Researcher: The target is a bacterial phosphohydrolase.

Target sequence: MGGWIQTRSGRRIDPLDPQPEDFDLSDVAHALAMLCRFNGHCRRFYSVAEHSVHVSRLCPPEHALWGLLHDAAEAYLSDLPGPVKKRMPDYSAAERKLLAALATRFGLTAEMPESVRLADMVMLANEREHLMPPSAEPWPGLPDRWPRVALACDAPPEASLGFLRRYEELVNVYGGHR

Starting minibinder: DEEAEELSEEDLEEFHRMMEEFIKKIKKNKGEDFDFDYEDLGEEFKDFMKEMQKKYDAHQGDDDDD

A model of the two together, with the target as the first chain:
Amino acid sequence: MGGWIQTRSGRRIDPLDPQPEDFDLSDVAHALAMLCRFNGHCRRFYSVAEHSVHVSRLCPPEHALWGLLHDAAEAYLSDLPGPVKKRMPDYSAAERKLLAALATRFGLTAEMPESVRLADMVMLANEREHLMPPSAEPWPGLPDRWPRVALACDAPPEASLGFLRRYEELVNVYGGHR
Amino acid sequence: DEEAEELSEEDLEEFHRMMEEFIKKIKKNKGEDFDFDYEDLGEEFKDFMKEMQKKYDAHQGDDDDD
């Protein structure tokens, strides 16, 4: 069954057969800003868009754009919990294919840098400490001030603008001759 | 929370150096093709976070220690 979704900008996209030309940054920003992290179990609304901005800021500058866009596939496939994804290999494969097309669209390298993955883990630790109740499973806390990130927990419109502003900042620093 | 959303350039550079060293260590110990997976790096990641905390504490010029 061929299918498509309509994005906020009005584009028609088949998330399982993506083409790089299908993507609009404003659609990504909007959708990620509407997605709550932790499957909604966090104490306050906290968007994937806001998370992505923080990850980009922890990355080395040359990897910051990858950091900003590392979860962009979730704008089209949503944010499934890790334990669910592990039991759905076809979903994981679709997510990787979609992210590869997004990477092509936005001029990213084909492979996600390990620094992005590590920055994502550092942010997860910070976010769990501030947004989730204590767990019996130990998890390291971040230093209060290094690398400390204030979690604004912005509502979707502000989170979307923050994402777009970060993107503009990054392309003007690294690709500003276009 | 407070603001502190912006680390100093020196703090970020040090953080980036620590990240690079950690990535090299993991690749040396677990292989160049190791997929950085949250669940598989539990103990190593905890050690990384502890090293960050120690460096941060030293950087802030703590109480009269010792």

Modeller: The structures and their effects on binding are all computed, and none has been tested by experiment.

Researcher: The first candidate has glutamine in place of the binder's Phe15 and valine in place of Met18. Phe15 rests against the target's Leu58, Val122, Trp146 and Pro147, while Met18 has no steady partner. Do these mutations favour predicted binding or disfavour it?

Modeller: They strongly disfavour it, and no reliable complex emerges. A polar amide probably suits that hydrophobic patch poorly, though the valine may contribute. The starting design remains our template, the best so far.

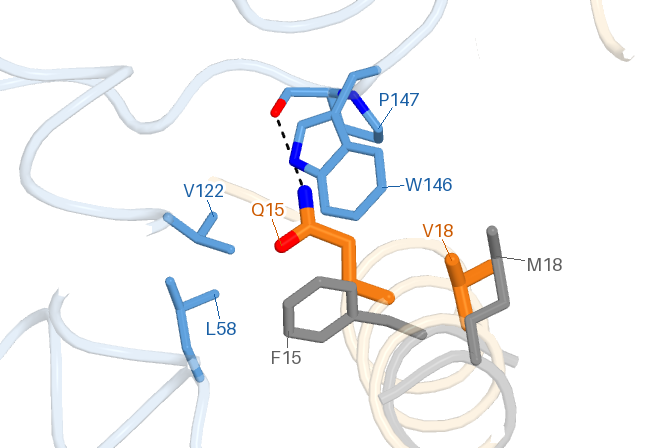
Glutamine in place of Phe15 and valine in place of Met18, with target Leu58, Val122, Trp146 and Pro147 (old side chains gray, new ones orange, target residues blue). The close-ups each come from a single predicted structure, whose polar contacts are dashed; only those that persist from model to model count as bonds in the text.

Researcher: Take valine in place of His16 and aspartate in place of Lys55. His16 hydrogen-bonds to the backbone of target Leu58 and Cys59 and lies against Cys59 and Pro60; Lys55 has no regular contact. True or false: predicted binding improves.

Modeller: False; it is about the same, so the template stays. Val16 touches only Pro60, and the binder shifts, bringing its Leu12 onto target Leu58. New packing may offset the lost hydrogen bonds.

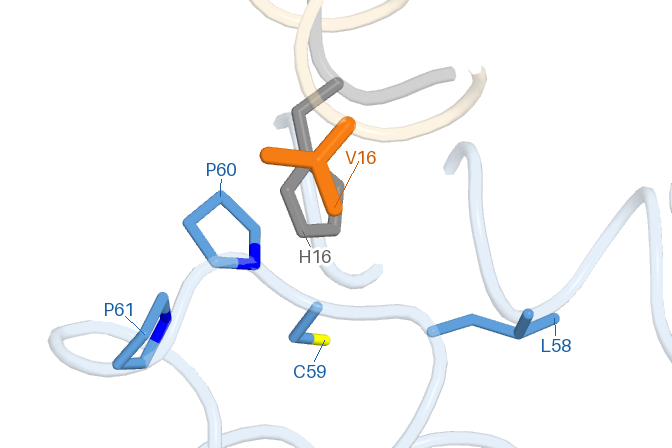
Valine in place of His16, with target Leu58, Cys59, Pro60 and Pro61.

Researcher: Is predicted binding preserved with glutamine in place of Lys55 and phenylalanine in place of Tyr56, which leans on target Arg145 and Trp146?

Modeller: Yes, essentially preserved, and the template is unchanged. Gln55 finds no partner and Phe56 only grazes target Pro147, suggesting that the tyrosine's contacts are dispensable here.

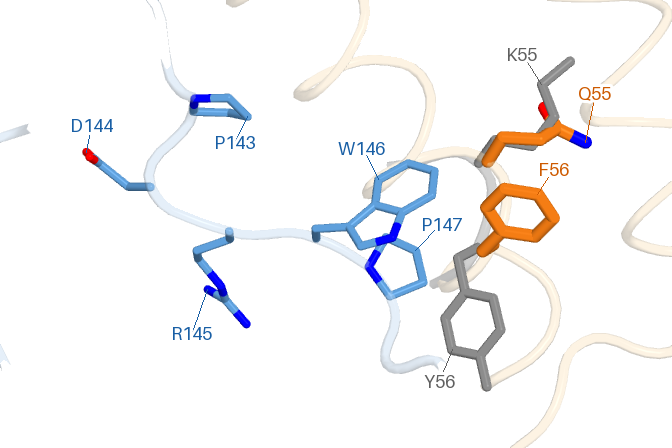
Phenylalanine in place of Tyr56 and glutamine in place of Lys55, with target Arg145, Trp146 and Pro147.

Researcher: Say we put alanine in place of Glu5, which brushes target Arg148, and isoleucine in place of Phe15, on its hydrophobic patch. Gain, loss or no real change?

Modeller: A predicted loss. Ala5 has no steady contact, Ile15 just reaches target Leu58, and the binder moves. Neither replacement tried at 15 does well, so the patch seems to need a broad ring as well as hydrophobicity.

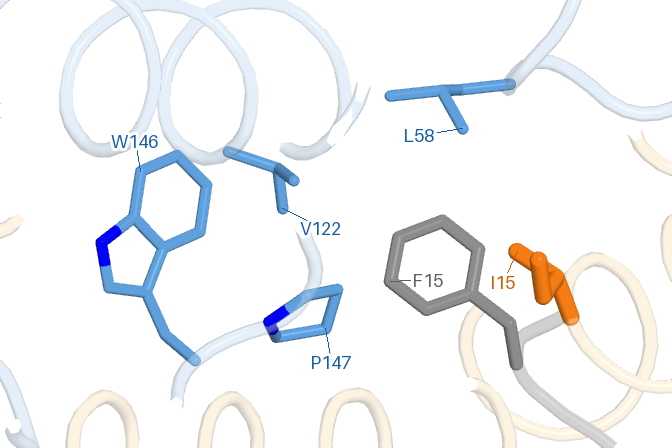
Isoleucine in place of Phe15, with target Leu58, Val122, Trp146 and Pro147.

Researcher: Consider glutamine in place of Lys27, which forms a salt bridge with target Glu114, and leucine in place of Phe45, which meets target Leu118, Met121, Val122, Ala125, Trp139 and Pro140. Does predicted binding improve on the template?

Modeller: No, it declines. The binder repositions, the salt bridge disappears and Leu45 touches only target Pro143. Losing either the charge pair or the ring's reach could be responsible.

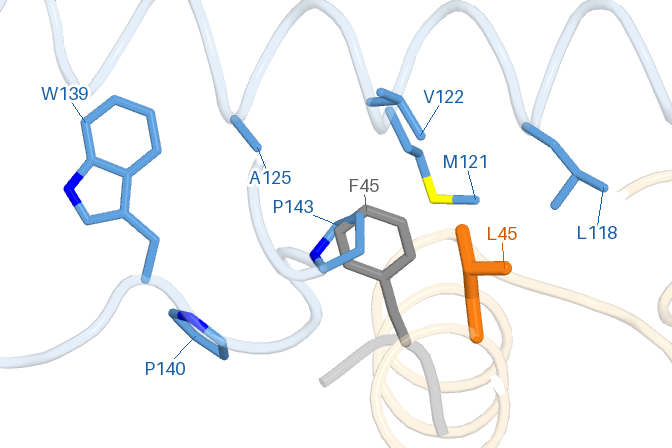
Leucine in place of Phe45, with target Leu118, Met121, Val122, Trp139 and Pro143.

Researcher: What about isoleucine in place of Glu6, which has no steady partner, and serine in place of Tyr38, which sits against target Met121, Leu124 and Trp139? Is that a gain in predicted affinity?

Modeller: Yes, it improves, and this becomes the template. Ile6 skims target Arg148 and Ser38 makes no lasting contact. The binder resettles, with Leu12 on target Leu58, Met19 on Pro60 and Leu41 on Leu118. Removing the bulky tyrosine may allow that fit, but neither mutation is tried alone.

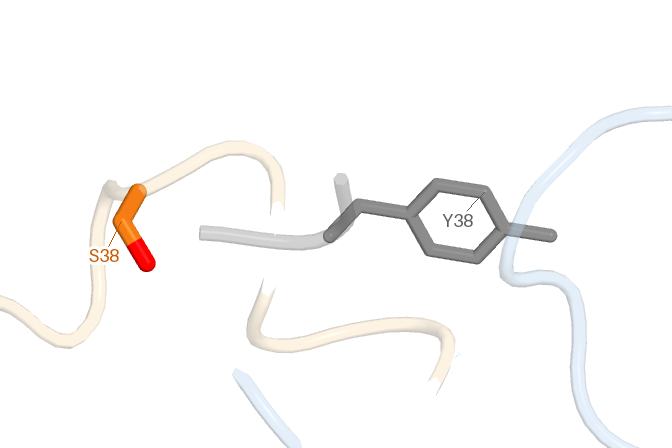
Serine in place of Tyr38, with the old binder overlaid on the new placement and no target residue near enough to draw.

Researcher: On that template, take isoleucine in place of Glu14, which touches target Trp146, and alanine in place of Phe36, which touches Glu114. Is predicted binding favoured or disfavoured?

Modeller: Disfavoured. Ile14 keeps its contact, but Ala36 only brushes target Arg117, and the binder's Gln53 and Tyr56 leave Trp146. The ring at 36 may help support the interface.

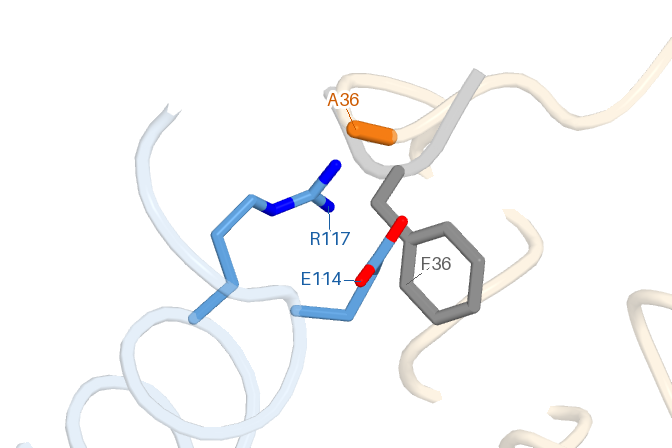
Alanine in place of Phe36, with target Glu114 and Arg117.

Researcher: Try phenylalanine in place of His16, with its hydrogen bonds to the target backbone, and leucine in place of Phe45, now against target Leu118, Met121, Val122 and Pro143. True or false: predicted binding benefits.

Modeller: False; it falls sharply. Phe16 lies against target Leu58, Cys59 and Pro60 without hydrogen bonding, and Leu45 again keeps only Pro143. Since an earlier candidate tolerates losing those bonds, I suspect the leucine, although the bulk of Phe16 could add to it.

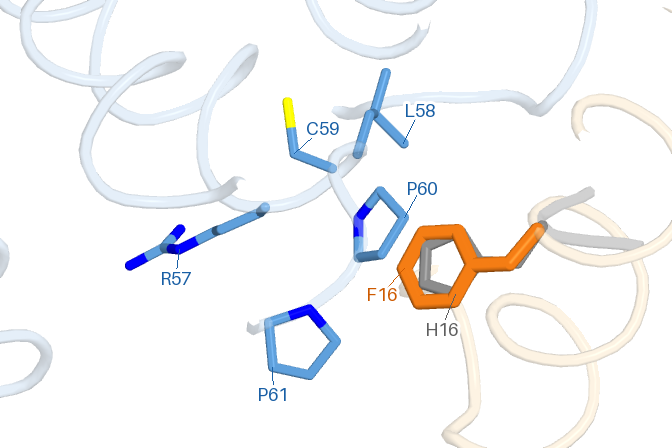
Phenylalanine in place of His16, with target Leu58, Cys59 and Pro60.

Researcher: Is predicted binding preserved with threonine in place of Glu5, now without a partner, and aspartate in place of Gln53, which rests on target Trp146?

Modeller: No, it is greatly reduced. Thr5 grazes target Val149 and Ala150, Asp53 only skims Arg145, Trp146 and Pro147, and the binder's Phe15 loses Pro147. A short, charged side chain probably covers the tryptophan poorly.

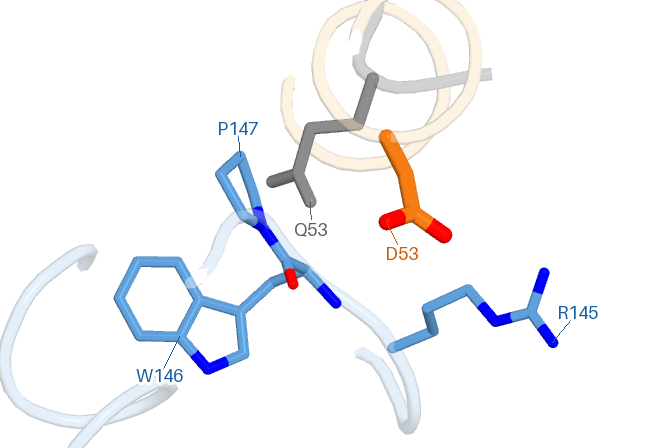
Aspartate in place of Gln53, with target Arg145, Trp146 and Pro147 and the old binder overlaid on the new placement.

Researcher: Say we use arginine in place of Glu39 and tyrosine in place of Glu43. Glu39 makes a salt bridge with target Lys86, and Glu43 hydrogen-bonds to the backbone of target Gly141. Gain, loss or no real change?

Modeller: A large predicted loss. Arg39 hardly reaches Lys86, and Tyr43 has no steady contact. Both polar links vanish and like charges now face each other, any of which could be costly.

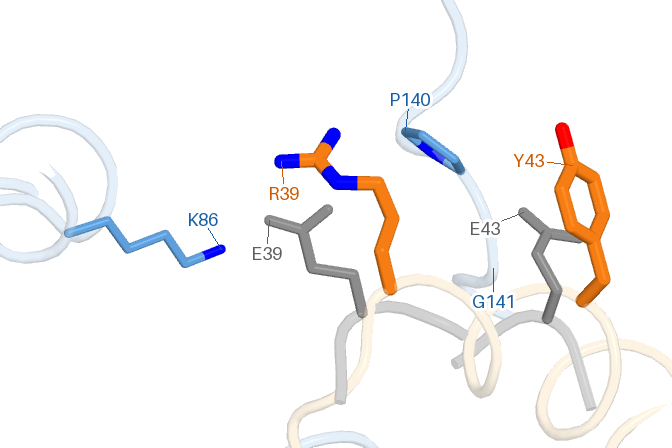
Tyrosine in place of Glu43 and arginine in place of Glu39, with target Lys86, Pro140 and Gly141.

Researcher: With serine in place of Glu43, the partner of target Gly141, and tyrosine in place of Phe45, on the patch around target Leu118, is predicted binding better than the template's?

Modeller: No, it is much worse. Ser43 loses Gly141, and Tyr45 keeps target Met121 and Pro143 but not Leu118 or Val122. Serine may be too short, and tyrosine's hydroxyl may be unwelcome among nonpolar side chains.

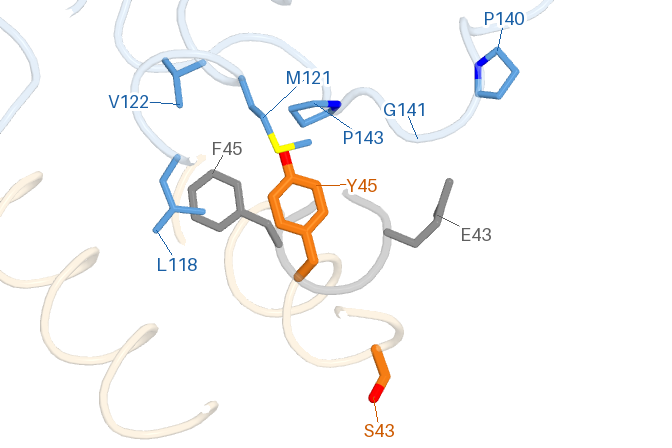
Tyrosine in place of Phe45 and serine in place of Glu43, with target Leu118, Met121, Val122, Gly141 and Pro143.

Researcher: Take arginine in place of Gly42, which lightly touches target Met121 and Gly141, and arginine in place of Glu43, bonded to Gly141. Does predicted affinity rise?

Modeller: No, it drops. Arg42 just brushes Met121, Arg43 finds no partner, and the binder shifts, taking its Phe15 off target Leu58. Crowding at 42 and the missing hydrogen bond are both plausible causes.

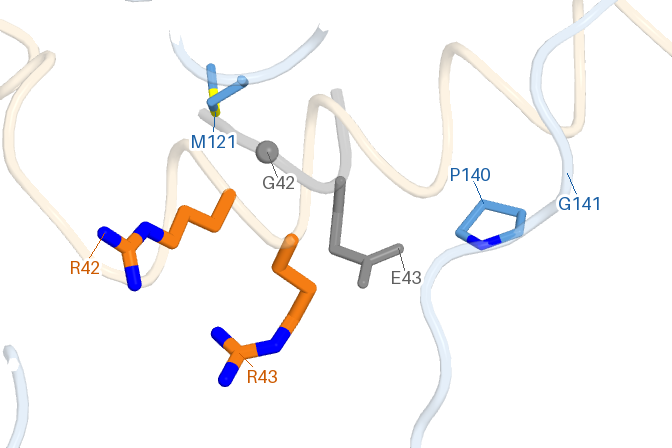
Arginine in place of both Gly42 and Glu43, with target Met121, Pro140 and Gly141.

Researcher: Now histidine in place of Phe22 and serine in place of Leu41. Both old residues contact target Leu118, and Leu41 also meets Met121. Do the mutations favour predicted binding or disfavour it?

Modeller: They heavily disfavour it, leaving no dependable bound arrangement. Polar replacements probably strip hydrophobic cover from Leu118, and they might also loosen the binder's own core.

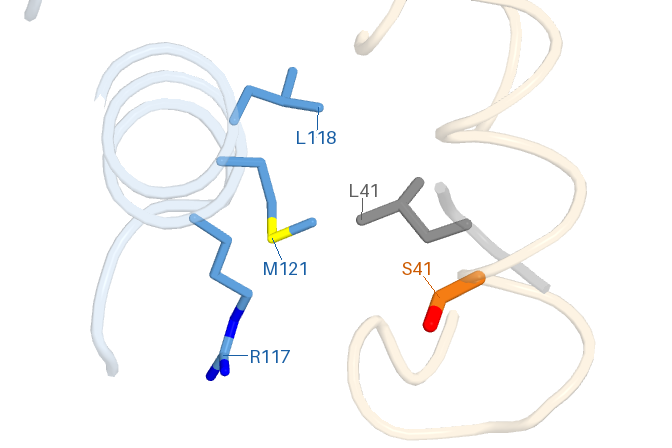
Serine in place of Leu41, with target Arg117, Leu118 and Met121.

Researcher: Consider asparagine in place of Gly42, close to target Met121, and methionine in place of Lys46, which lies along target Leu142 and Pro143. True or false: predicted binding strengthens.

Modeller: False; it weakens. Asn42 settles against Met121 and Met46 moves to target Trp139, while the binder's Glu43 loses its hold on Gly141. The new packing apparently fails to make up for that.

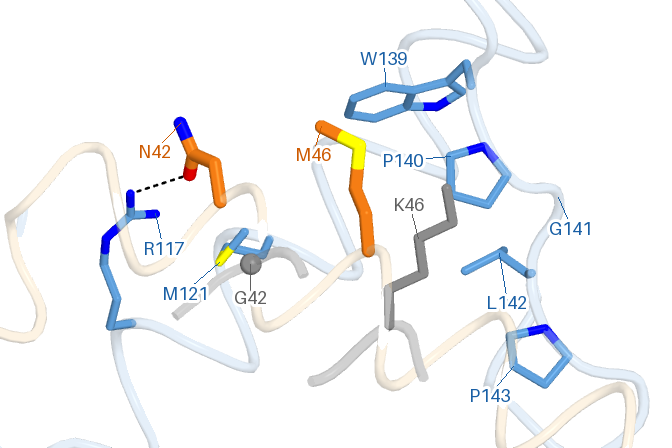
Methionine in place of Lys46 and asparagine in place of Gly42, with target Met121, Trp139, Gly141, Leu142 and Pro143.

Researcher: Is predicted binding preserved with lysine in place of Glu13, which has no steady contact, and lysine in place of Gly42, beside target Met121 and Gly141?

Modeller: No, it is reduced. Lys13 stays free, Lys42 grazes target Met121 and Trp139, and the binder shifts, pulling its Met19 off Pro60 and Leu41 off Leu118. All the replacements for Gly42 accompany losses, suggesting little room for a side chain.

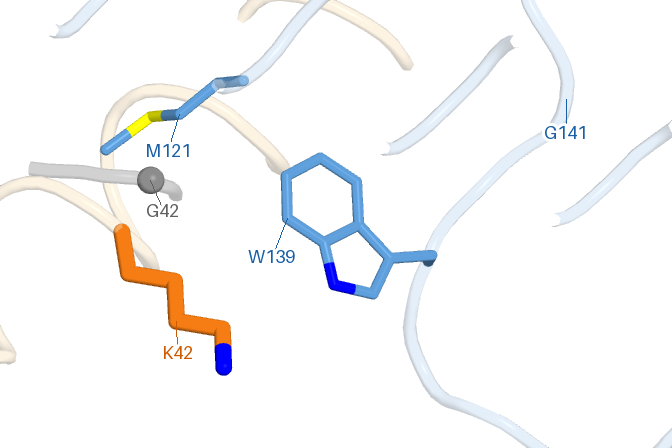
Lysine in place of Gly42, with target Met121, Trp139 and Gly141.

Researcher: Say we put glutamate in place of Asn29, which has no regular partner, and lysine in place of Gln53, against target Trp146. Gain, loss or no real change?

Modeller: A predicted gain, and this is the new template. Glu29 stays free and Lys53 keeps Trp146, while the binder's Leu41 loses its target contacts, so contacts alone don't explain it. Lysine's long chain and positive charge may suit the aromatic ring, as aspartate's short, negative one would not, but Glu29 could contribute too.

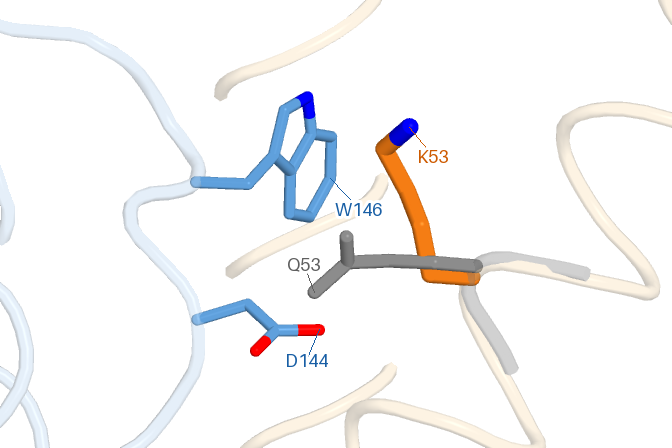
Lysine in place of Gln53, with target Asp144 and Trp146.

Researcher: Take glutamine in place of Met19 and leucine in place of Phe36. Met19 touches target Pro60, Ser115 and Leu118; Phe36 lies against Glu114 and makes a backbone hydrogen bond with Arg117. Does predicted binding improve on this template?

Modeller: No, it declines steeply, with no trustworthy complex. Glutamine is similar in size to methionine but probably too polar for that site, and the leucine may share the blame.

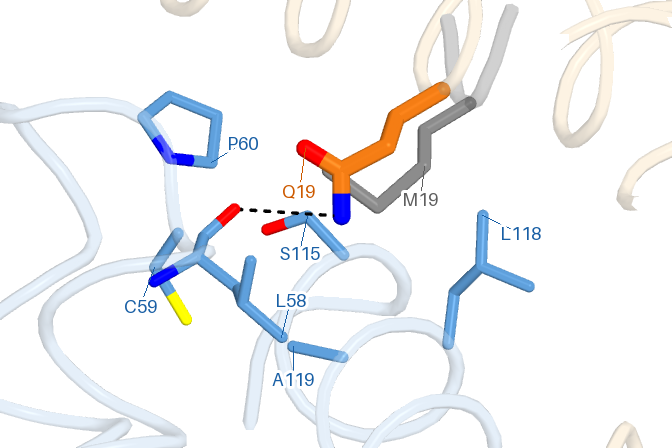
Glutamine in place of Met19, with target Pro60, Ser115 and Leu118.

Researcher: What about tyrosine in place of Glu20, which has no steady partner, with leucine in place of Phe36, beside target Glu114 and Arg117? Is that a gain in predicted affinity?

Modeller: No, it falls substantially. Tyr20 meets target Pro60 and His63 and hydrogen-bonds to Glu62, while Leu36 touches Glu114 and Arg117 without the backbone bond. The binder shifts, its Glu14 and Met18 leave target Trp146, and Glu43 loses its bond to Gly141. Every candidate lacking Phe36 fares worse, hinting that the ring steadies its loop.

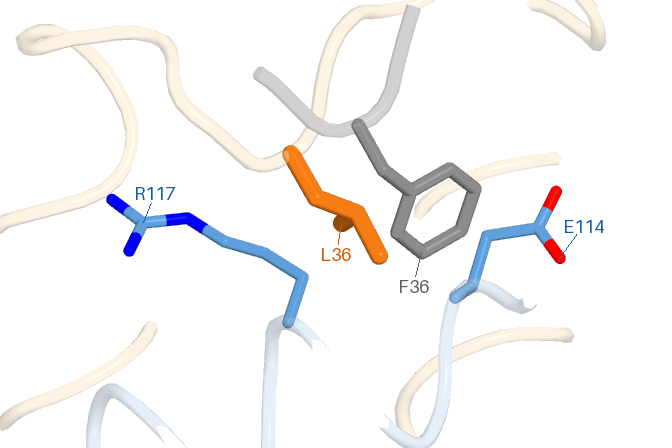
Leucine in place of Phe36, with target Glu114 and Arg117.

Researcher: Which design is best overall?

Modeller: The current template, predicted to bind far better than the starting design. It has isoleucine in place of Glu6, glutamate in place of Asn29, serine in place of Tyr38 and lysine in place of Gln53.

Final sequence: DEEAEILSEEDLEEFHRMMEEFIKKIKKEKGEDFDFDSEDLGEEFKDFMKEMKKKYDAHQGDDDDD

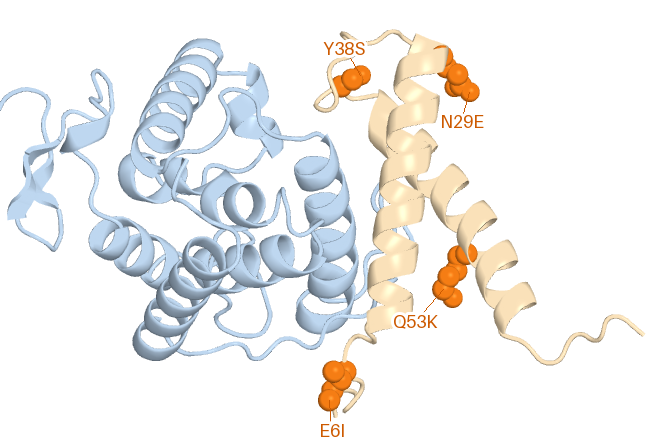
The whole final complex, with the target pale blue, the binder pale orange and side chains that differ from the start as orange spheres.

Researcher: What does this target want from a binder?

Modeller: The mutations come in pairs, so individual roles are inferences, but the predictions favour a hydrophobic centre. The binder's Phe15 spans target Leu58, Val122, Trp146 and Pro147, and Phe45 covers Leu118, Met121, Val122 and Pro143. Nonpolar Met19 and Phe22 join it at Leu118, while Phe36 lies against Glu114.

Around the rim, they favour keeping the binder's Lys27 with target Glu114, Glu39 with Lys86 and Glu43 with the Gly141 backbone, plus a long side chain such as Lys53 against Trp146. Binder position 38 can be small, and 55 and 56 tolerate some change, as does 16 with valine.

They disfavour polar residues in the centre, smaller replacements for the phenylalanines at 15, 36 and 45, tyrosine at 45, aspartate at 53 and added bulk at Gly42. A new contact seems worth little if it unseats the rest of the interface.